The starting design is a 65-residue minibinder that lays its second and third helices against a mostly helical surface of the Bacillota cell division protein ZapA.

Target: MAVKTDTEVIIGGKVFTLSGYESEEYLQKVASYLNNKISEYNDDENFKRLPLDSQAVLVQLNIADDYFKARKQIELLEEDIANRDKELYDLKHELIATQIKMENTERNLQKAQNGSHT

Starting binder: SIFAQFENLPENSRAERIKRALRRLYERMKEAGELSPLEERILGIIAENAKAALRKHGLLDPGAQ

Predicted starting complex, target first:
């Protein structure tokens, strides 16, 4: 049975209690990502002068943008994996074909040796 | 569409920053193709938050939609 846990995290200088089935380690990692994103914006004085609701929206949009960038990178990596799997498949078939030829050559050599005896 | 609403916004600092971020997000969504129900729900919430923020500060025509 999954155990529900409470984890305290700090996001944007405020304490939140998160309740759920995720580990404390994971939730602290999420909080760290959010704090890094907020910190990037707080280094910009023009951002800090915006109303708080506009600040929140810009952070939300940037996080969503990061998500789709990562999703695109995953798609590209999955395509690379598929291409490499095809290369491995082709190489494995070439190896098997070569092994069969070697076995046939050995068998034919043995037949020729036995036939030359008789 | 969400782009039509934002195309009529003033070109100054606040609206343009939000508009540019939304347009970039839309382009990435287009490249992603089909979206999951969760992705659609989260993006819907973010889009409504962006429209609400712009509306509150007089940067959107409430009747334009």
């Amino acid at each position: 049975m999954a155990v529900k846990t409470d984890t305290e995290v700090i996001i944007g200088g405020k304490v939140f209690t998160l309740s759920g089935y995720e580990s404390e380690e994971y939730l602290q990692k999420v909080a760290s990502y959010l704090n890094n994103k907020i910190s990037e914006y707080n280094d910009d004085e023009n951002f800090k002068r915006l109303p708080l609701d506009s600040q929140a929206v810009l952070v939300q949009l940037n996080i969503a943008d990061d998500y789709f960038k990562a999703r695109k990178q995953i798609e590209l990596l999955e395509e690379d994996i598929a291409n490499r799997d095809k290369e491995l498949y082709d190489l494995k078939h070439e190896l098997i074909a070569t092994q069969i030829k070697m076995e046939n050559t050995e068998r034919n050599l043995q037949k020729a040796q036995n036939g030359s005896h008789t | 569409s969400i782009f039509a609403q934002f195309e009529n916004l003033p070109e100054n600092s606040r609206a343009e920053r939000i508009k540019r971020a939304l347009r970039r997000l839309y382009e990435r969504m287009k490249e992603a193709g089909e979206l999951s129900p969760l992705e659609e729900r989260i993006l819907g919430i973010i889009a409504e938050n962006a429209k609400a923020a712009l509306r509150k500060h007089g940067l959107l025509d409430p009747g334009a939609q």

The binder's Ile18, Ala21, Leu22 and Ile46 cover target Leu58 and Leu61, while its Leu25, Met29, Ala32, Leu35 and Leu43 surround target Phe68. Salt bridges to target Asp44, Asp53, Asp65 and Arg71 border this hydrophobic strip. Every binding verdict here, like every structure, comes from computation rather than measurement.

What is the predicted net effect on binding of Leu22Gln + Leu35Thr + Ile46Val + His57Met?

Prediction: A large net loss. No reliable pose emerges. Three side chains that covered target Leu61 and Phe68 become smaller or more polar, and methionine cannot replace the histidine's hydrogen bond to target Asp53. Their effects cannot be separated.

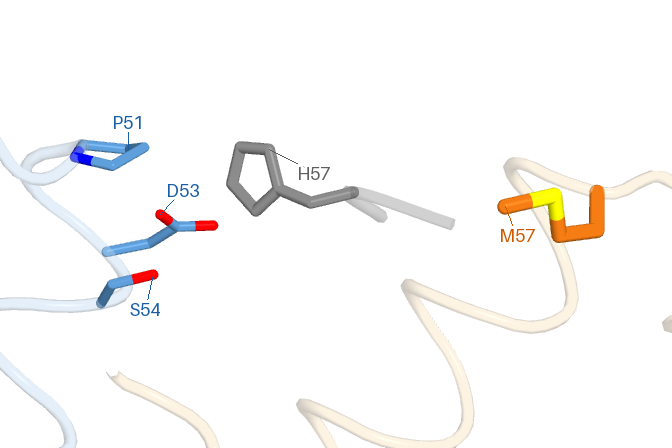
His57Met overlaid on the earlier pose, with the old side chain gray, the new one orange, and target Pro51, Asp53 and Ser54 blue. Here and below, any dashes link polar atoms that lie close in one sampled model; the description keeps to bonds found in a majority of the models.

How should Glu39Tyr rank in predicted binding against the current lead, still the starting design?

Prediction: Far below it. In helix 3, Glu39 hydrogen-bonds to target Tyr67 and pairs with target Arg71. The variant's placement is uncertain, but a bulky, neutral ring cannot keep that salt bridge.

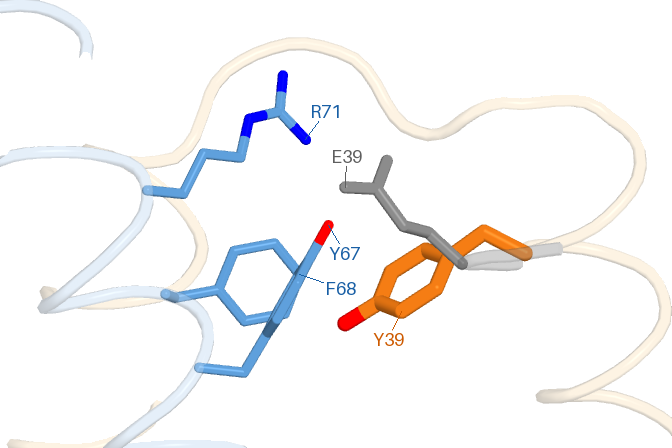
Glu39Tyr overlaid on the earlier pose, near target Tyr67, Phe68 and Arg71.

Would you expect Arg17Gln + Ile18Tyr + Ala32Tyr + Glu39Gln to make a stronger or weaker binder?

Prediction: Much weaker. The charges that paired with target Asp44 and Arg71 disappear, and two large rings replace smaller packing residues. Without a dependable pose, either explanation is conjecture.

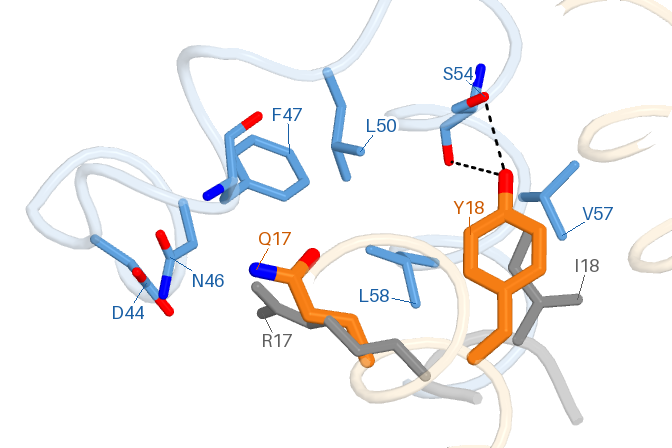
Ile18Tyr and Arg17Gln near target Asp44, Phe47, Val57 and Leu58.

Is Leu22Asp expected to enhance or reduce affinity?

Prediction: To reduce it sharply. Leu22, in helix 2, rests against target Leu61. The variant has no trustworthy pose, plausibly because burying a carboxylate among hydrocarbons is costly.

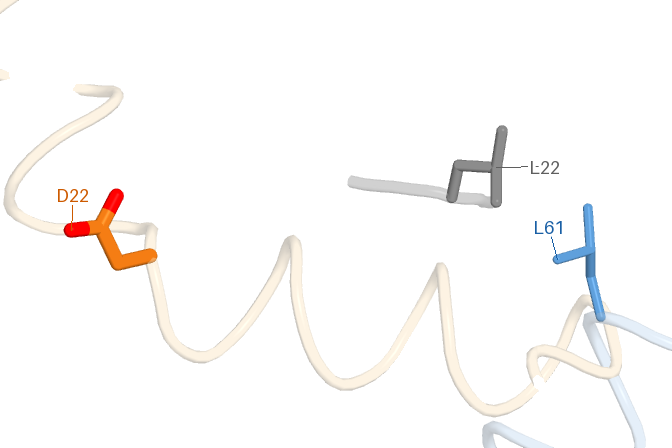
Leu22Asp overlaid on the earlier pose, beside target Leu61.

Which is predicted to bind more strongly, Ala32Lys or the current lead?

Prediction: The current lead. Ala32, late in helix 2, touches target Phe68 and makes a backbone hydrogen bond to target Arg71. Lysine may sit poorly beside that positive charge, though its placement is unresolved.

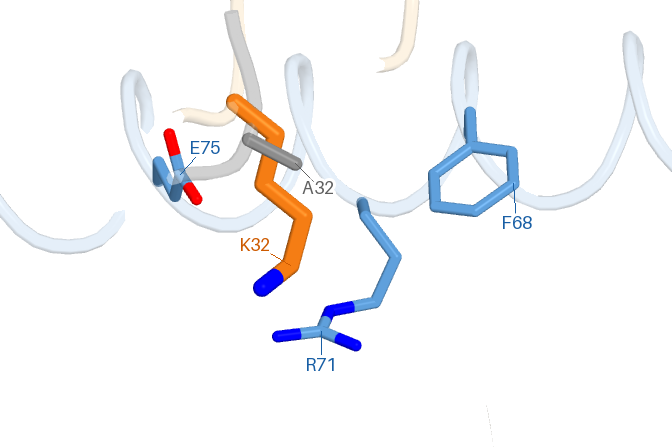
Ala32Lys near target Phe68, Arg71 and Glu75.

Would you agree that Arg28Lys + Ala32Gly + Glu34Lys + Lys56Tyr improves predicted binding?

Prediction: Disagree; it is far worse. The substitutions alter the salt-bridge partners of target Asp65 and Asp53, and glycine may loosen helix 2. No convincing pose shows which matters.

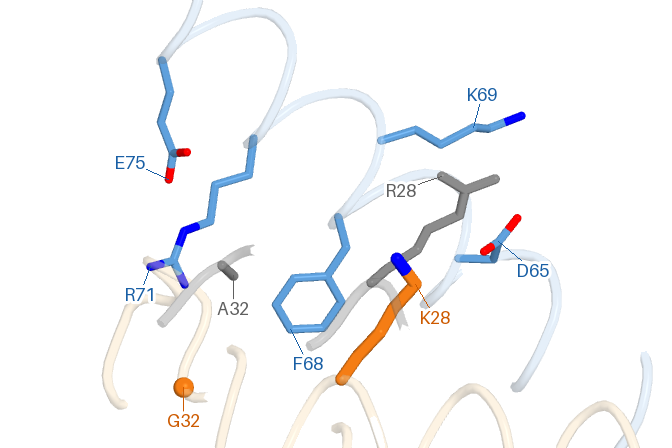
Arg28Lys and Ala32Gly overlaid on the earlier pose, near target Asp65, Phe68 and Arg71.

What does Arg24Asn + Glu39Val + Ala50Tyr + Ala53Lys do to computed binding overall?

Prediction: A large net loss. The charges facing target Asp65 and Arg71 are removed, while two alanines that graze target Val57 grow considerably. Crowding is possible, but the arrangement is uncertain.

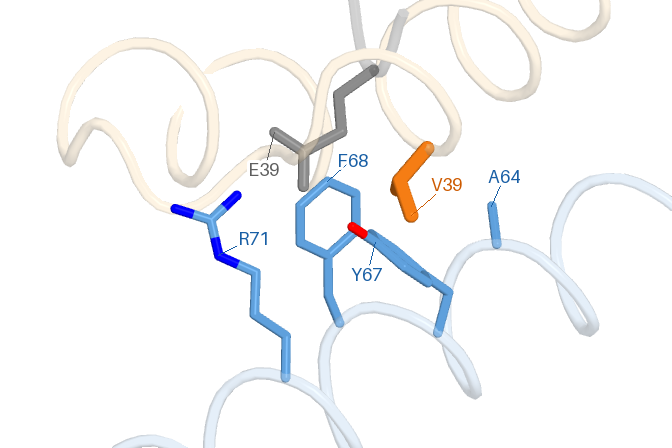
Glu39Val overlaid on the earlier pose, near target Tyr67, Phe68 and Arg71.

Where should Ile46Trp rank against the current lead in modelled binding?

Prediction: Below it. Ile46, in helix 3, fits against target Gln60 and Leu61. Tryptophan may be too large there, although no reliable pose confirms this.

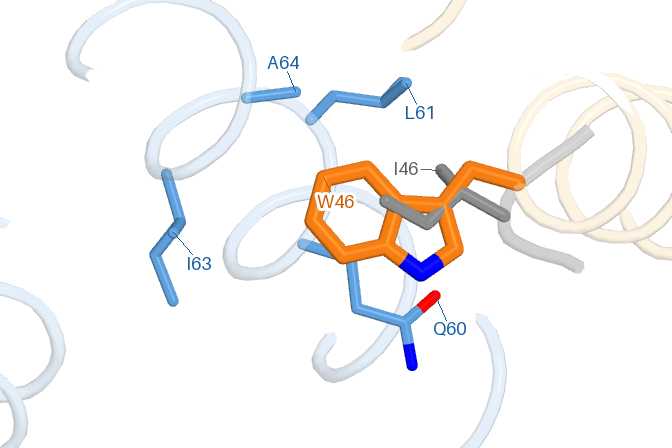
Ile46Trp near target Gln60, Leu61 and Ala64.

Would you expect a stronger or weaker binder from Ala53Val?

Prediction: Much stronger. The alanine in helix 3 only brushes target Asp53, Ser54 and Val57, whereas valine packs against them. Its two extra methyl groups apparently fill a gap. This variant becomes the current lead.

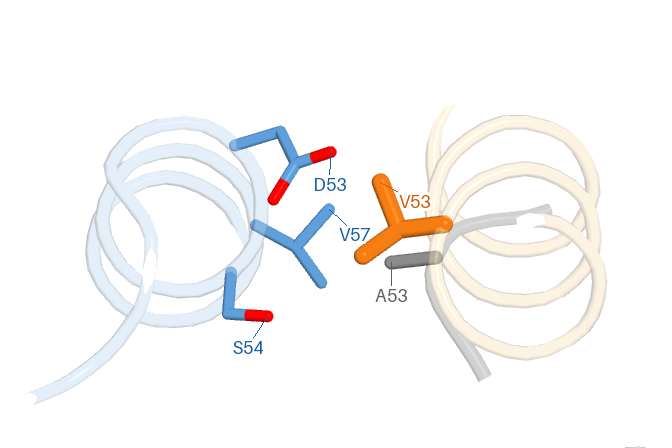
Ala53Val beside target Asp53, Ser54 and Val57.

Is Glu39Leu expected to raise or lower affinity?

Prediction: To lower it. Leucine still touches target Tyr67 but loses the hydrogen bond to it and the salt bridge to target Arg71. Packing also shifts along helix 2. Hydrophobic contact seems a poor replacement for the carboxylate.

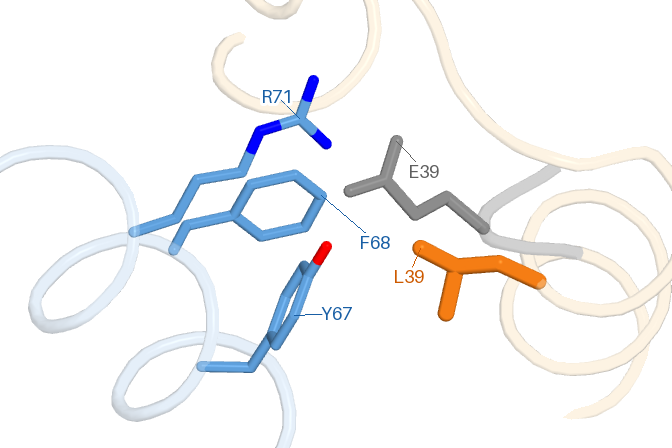
Glu39Leu near target Tyr67, Phe68 and Arg71.

Which has stronger predicted binding, Arg14His + Arg17His + Leu25Phe + Ala32Arg or the current lead?

Prediction: The current lead, by far. The arginines that reached target Leu50, Pro51 and Asp44 give way to shorter residues, and bulk is added around target Phe68. The variant cannot be placed reliably, leaving the cause open.

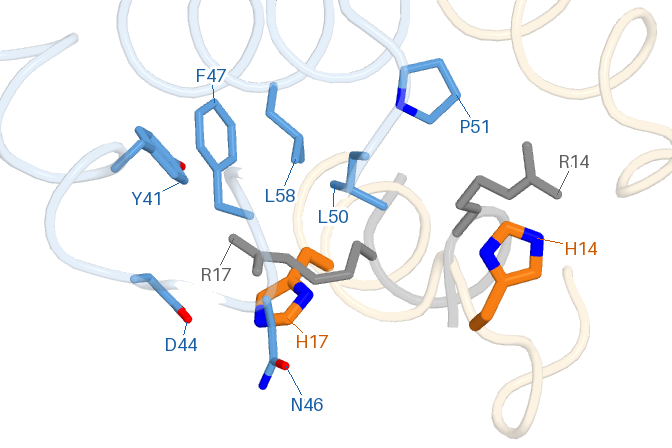
Arg17His and Arg14His near target Asp44, Phe47, Leu50 and Pro51.

Do you agree that Arg24Tyr makes a better predicted binder?

Prediction: Disagree; it is worse. Arg24, in helix 2, forms a salt bridge with target Asp65, which tyrosine scarcely reaches. Binder Arg28 also stops packing there, and binder Glu31 leaves target Lys72. This acidic spot seems to want a positive partner.

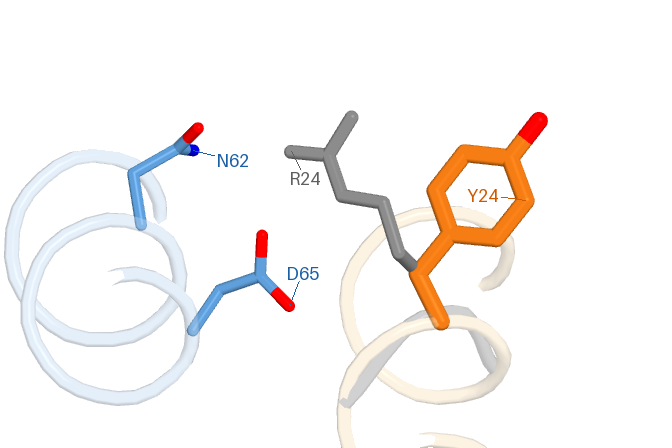
Arg24Tyr near target Asn62 and Asp65.

What net change in predicted binding follows from Ala15Asp?

Prediction: Essentially none. Neither residue at this loop position holds a steady target contact. Binder Ile18 gains target Ser54 and Val57 while binder His57 loses target Pro51 and Asp53, perhaps cancelling out. The current lead stays.

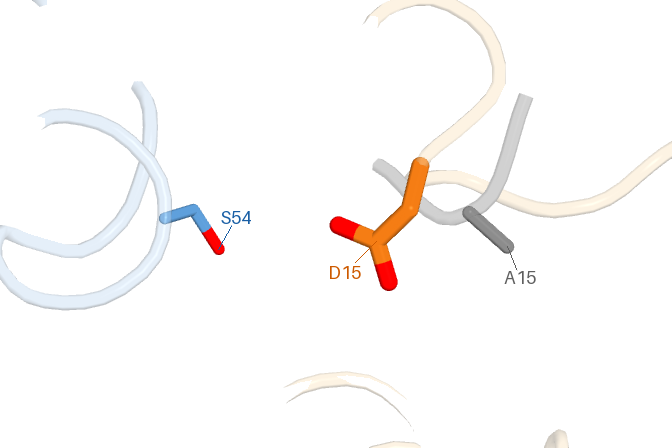
Ala15Asp near target Ser54.

How should Ala15Asp + Glu16Pro + Arg17Met + Glu34Lys rank against the current lead in computed binding?

Prediction: Above it. Met17 gives up the salt bridge to target Asp44 but keeps target Phe47 and Leu58 and adds Tyr41 and Asn46, a setting that plausibly suits a flexible, nonpolar chain. Asp15 grazes target Leu50, Pro16 has no steady contact, and Lys34 retains the backbone hydrogen bond to target Arg71.

Elsewhere, binder Ile18 gains target Val57, while binder Arg14 releases target Leu50 and Pro51, and binder Ile46 releases target Gln60. This round isolates no single cause, and all four substitutions join the current lead.

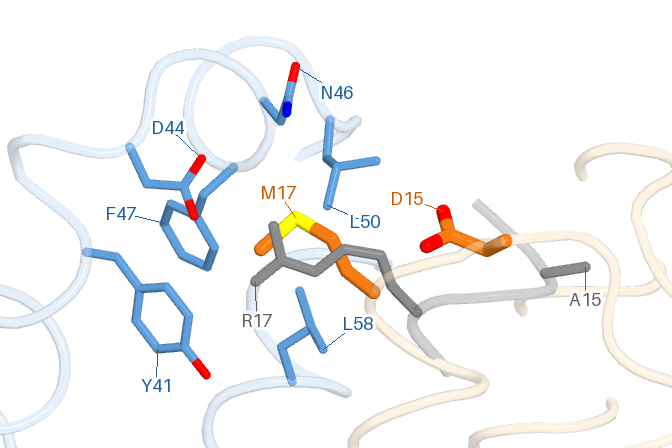
Arg17Met and Ala15Asp near target Tyr41, Asn46, Phe47, Leu50 and Leu58.

Would you predict stronger or weaker binding with Met17Trp + Glu31Gln + Leu35Trp + Val53Arg?

Prediction: Much weaker. Arg53 gains a salt bridge to target Asp53 but loses target Ser54. Trp17 trades target Tyr41 for Asp44 and Leu50, Trp35 hardly meets target Phe68, and binder Ala32 loses its hydrogen bond. The larger residues may collectively spoil the fit.

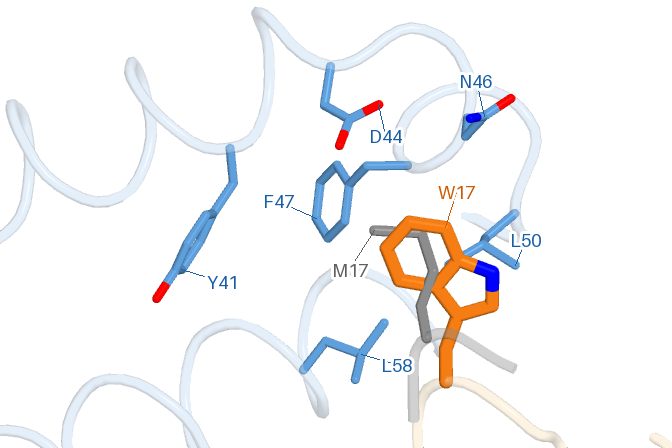
Met17Trp near target Tyr41, Asp44, Phe47 and Leu50.

Is Leu25Ala + Ala32Ile + Lys34Pro + Leu35Ala expected to enhance or reduce affinity?

Prediction: To reduce it greatly. Trimming both leucines removes their packing on target Phe68, and Pro34 loses the backbone hydrogen bond to target Arg71. Ile32 contacts both those residues, apparently without making up the difference.

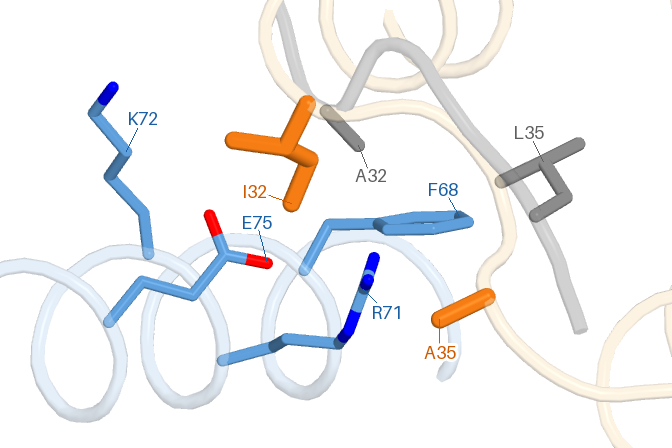
Ala32Ile and Leu35Ala near target Phe68, Arg71 and Lys72.

Which is modelled to bind more strongly, Ala47Met or the current lead?

Prediction: Neither; they look equivalent. This helix 3 position has no lasting target contact either way. Binder Ile46 regains target Gln60 as binder Ile18 loses target Val57. The substitution is not kept.

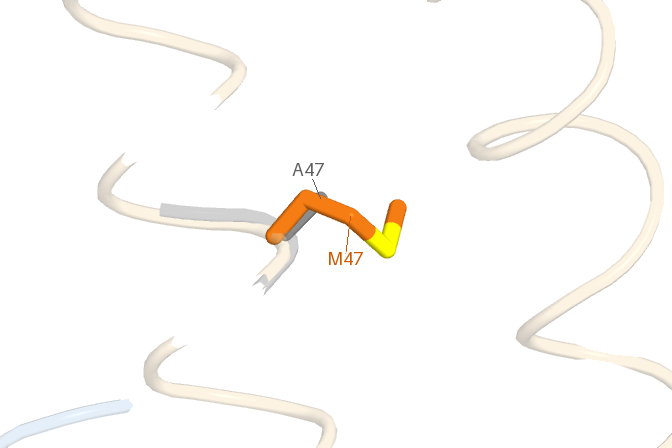
Ala47Met, with no target residue close enough to draw.

Would you agree that Lys30Val improves predicted binding?

Prediction: Disagree; it is about equal. Although it lies in helix 2, position 30 does not steadily engage the target with either side chain. Lysine stays.

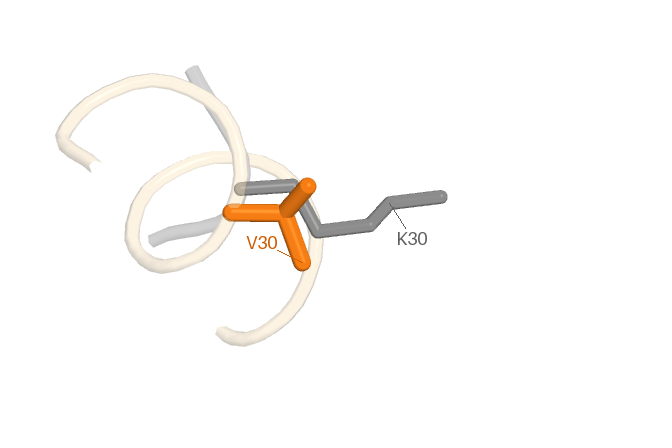
Lys30Val, with no target residue within drawing range.

What is the net effect of Ala52Arg on computed binding?

Prediction: No appreciable effect. Neither residue at this helix 3 position keeps contact with the target, and binder Met17 slips off target Tyr41 at no evident cost. Alanine stays.

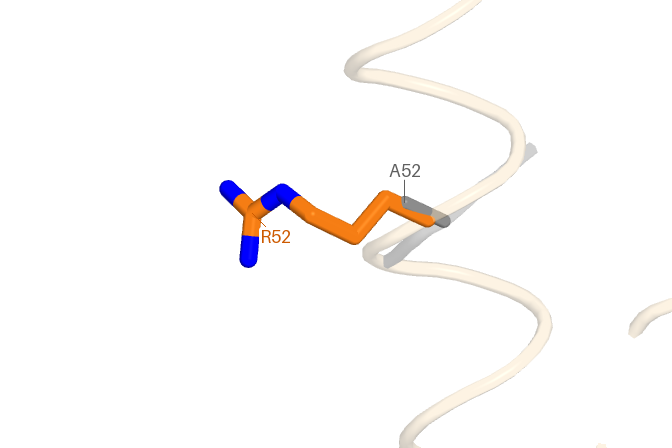
Ala52Arg, with no target residue near enough to show.

The best design overall carries Ala15Asp + Glu16Pro + Arg17Met + Glu34Lys + Ala53Val. Its interface is modelled with confidence, and its predicted binding is far better than that of the starting design.

Final binder: SIFAQFENLPENSRDPMIKRALRRLYERMKEAGKLSPLEERILGIIAENAKAVLRKHGLLDPGAQ

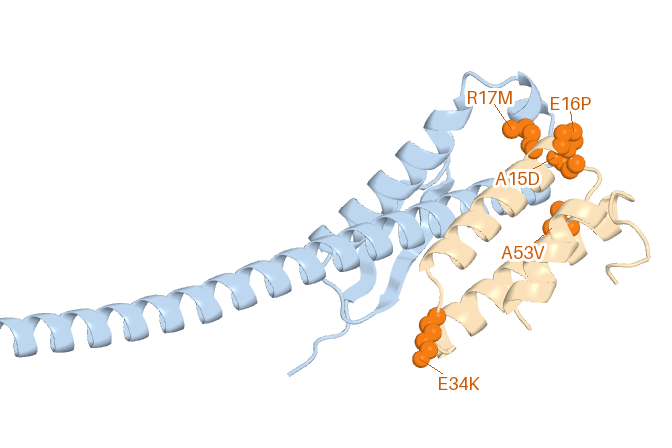
The final complex, with the target pale blue, the binder pale orange and the substituted side chains as orange spheres.

The predictions favor a binder that covers the target's Val57, Leu58, Leu61 and Phe68 with medium-sized aliphatic side chains: Ile18, Leu22, Leu25, Met29, Leu35, Leu43, Ile46 and Val53. The clearest gain comes from modestly enlarging position 53, which already nearly fits. Methionine at 17 appears to suit the target's Tyr41 and Phe47, although it is only tested alongside other substitutions.

Around that core, they favor an acid at binder position 39 for target Tyr67 and Arg71, arginine at 24 for target Asp65, and alanine over lysine at 32. The best design also retains the salt bridges of its Arg28 and Lys56. Substitutions at binder positions 30, 47 and 52 offer little. The changes to avoid, on these predictions, are a charge at 22, a bulky ring at 46, removal of the charges at 24 or 39, and probably any thinning of the leucines around target Phe68.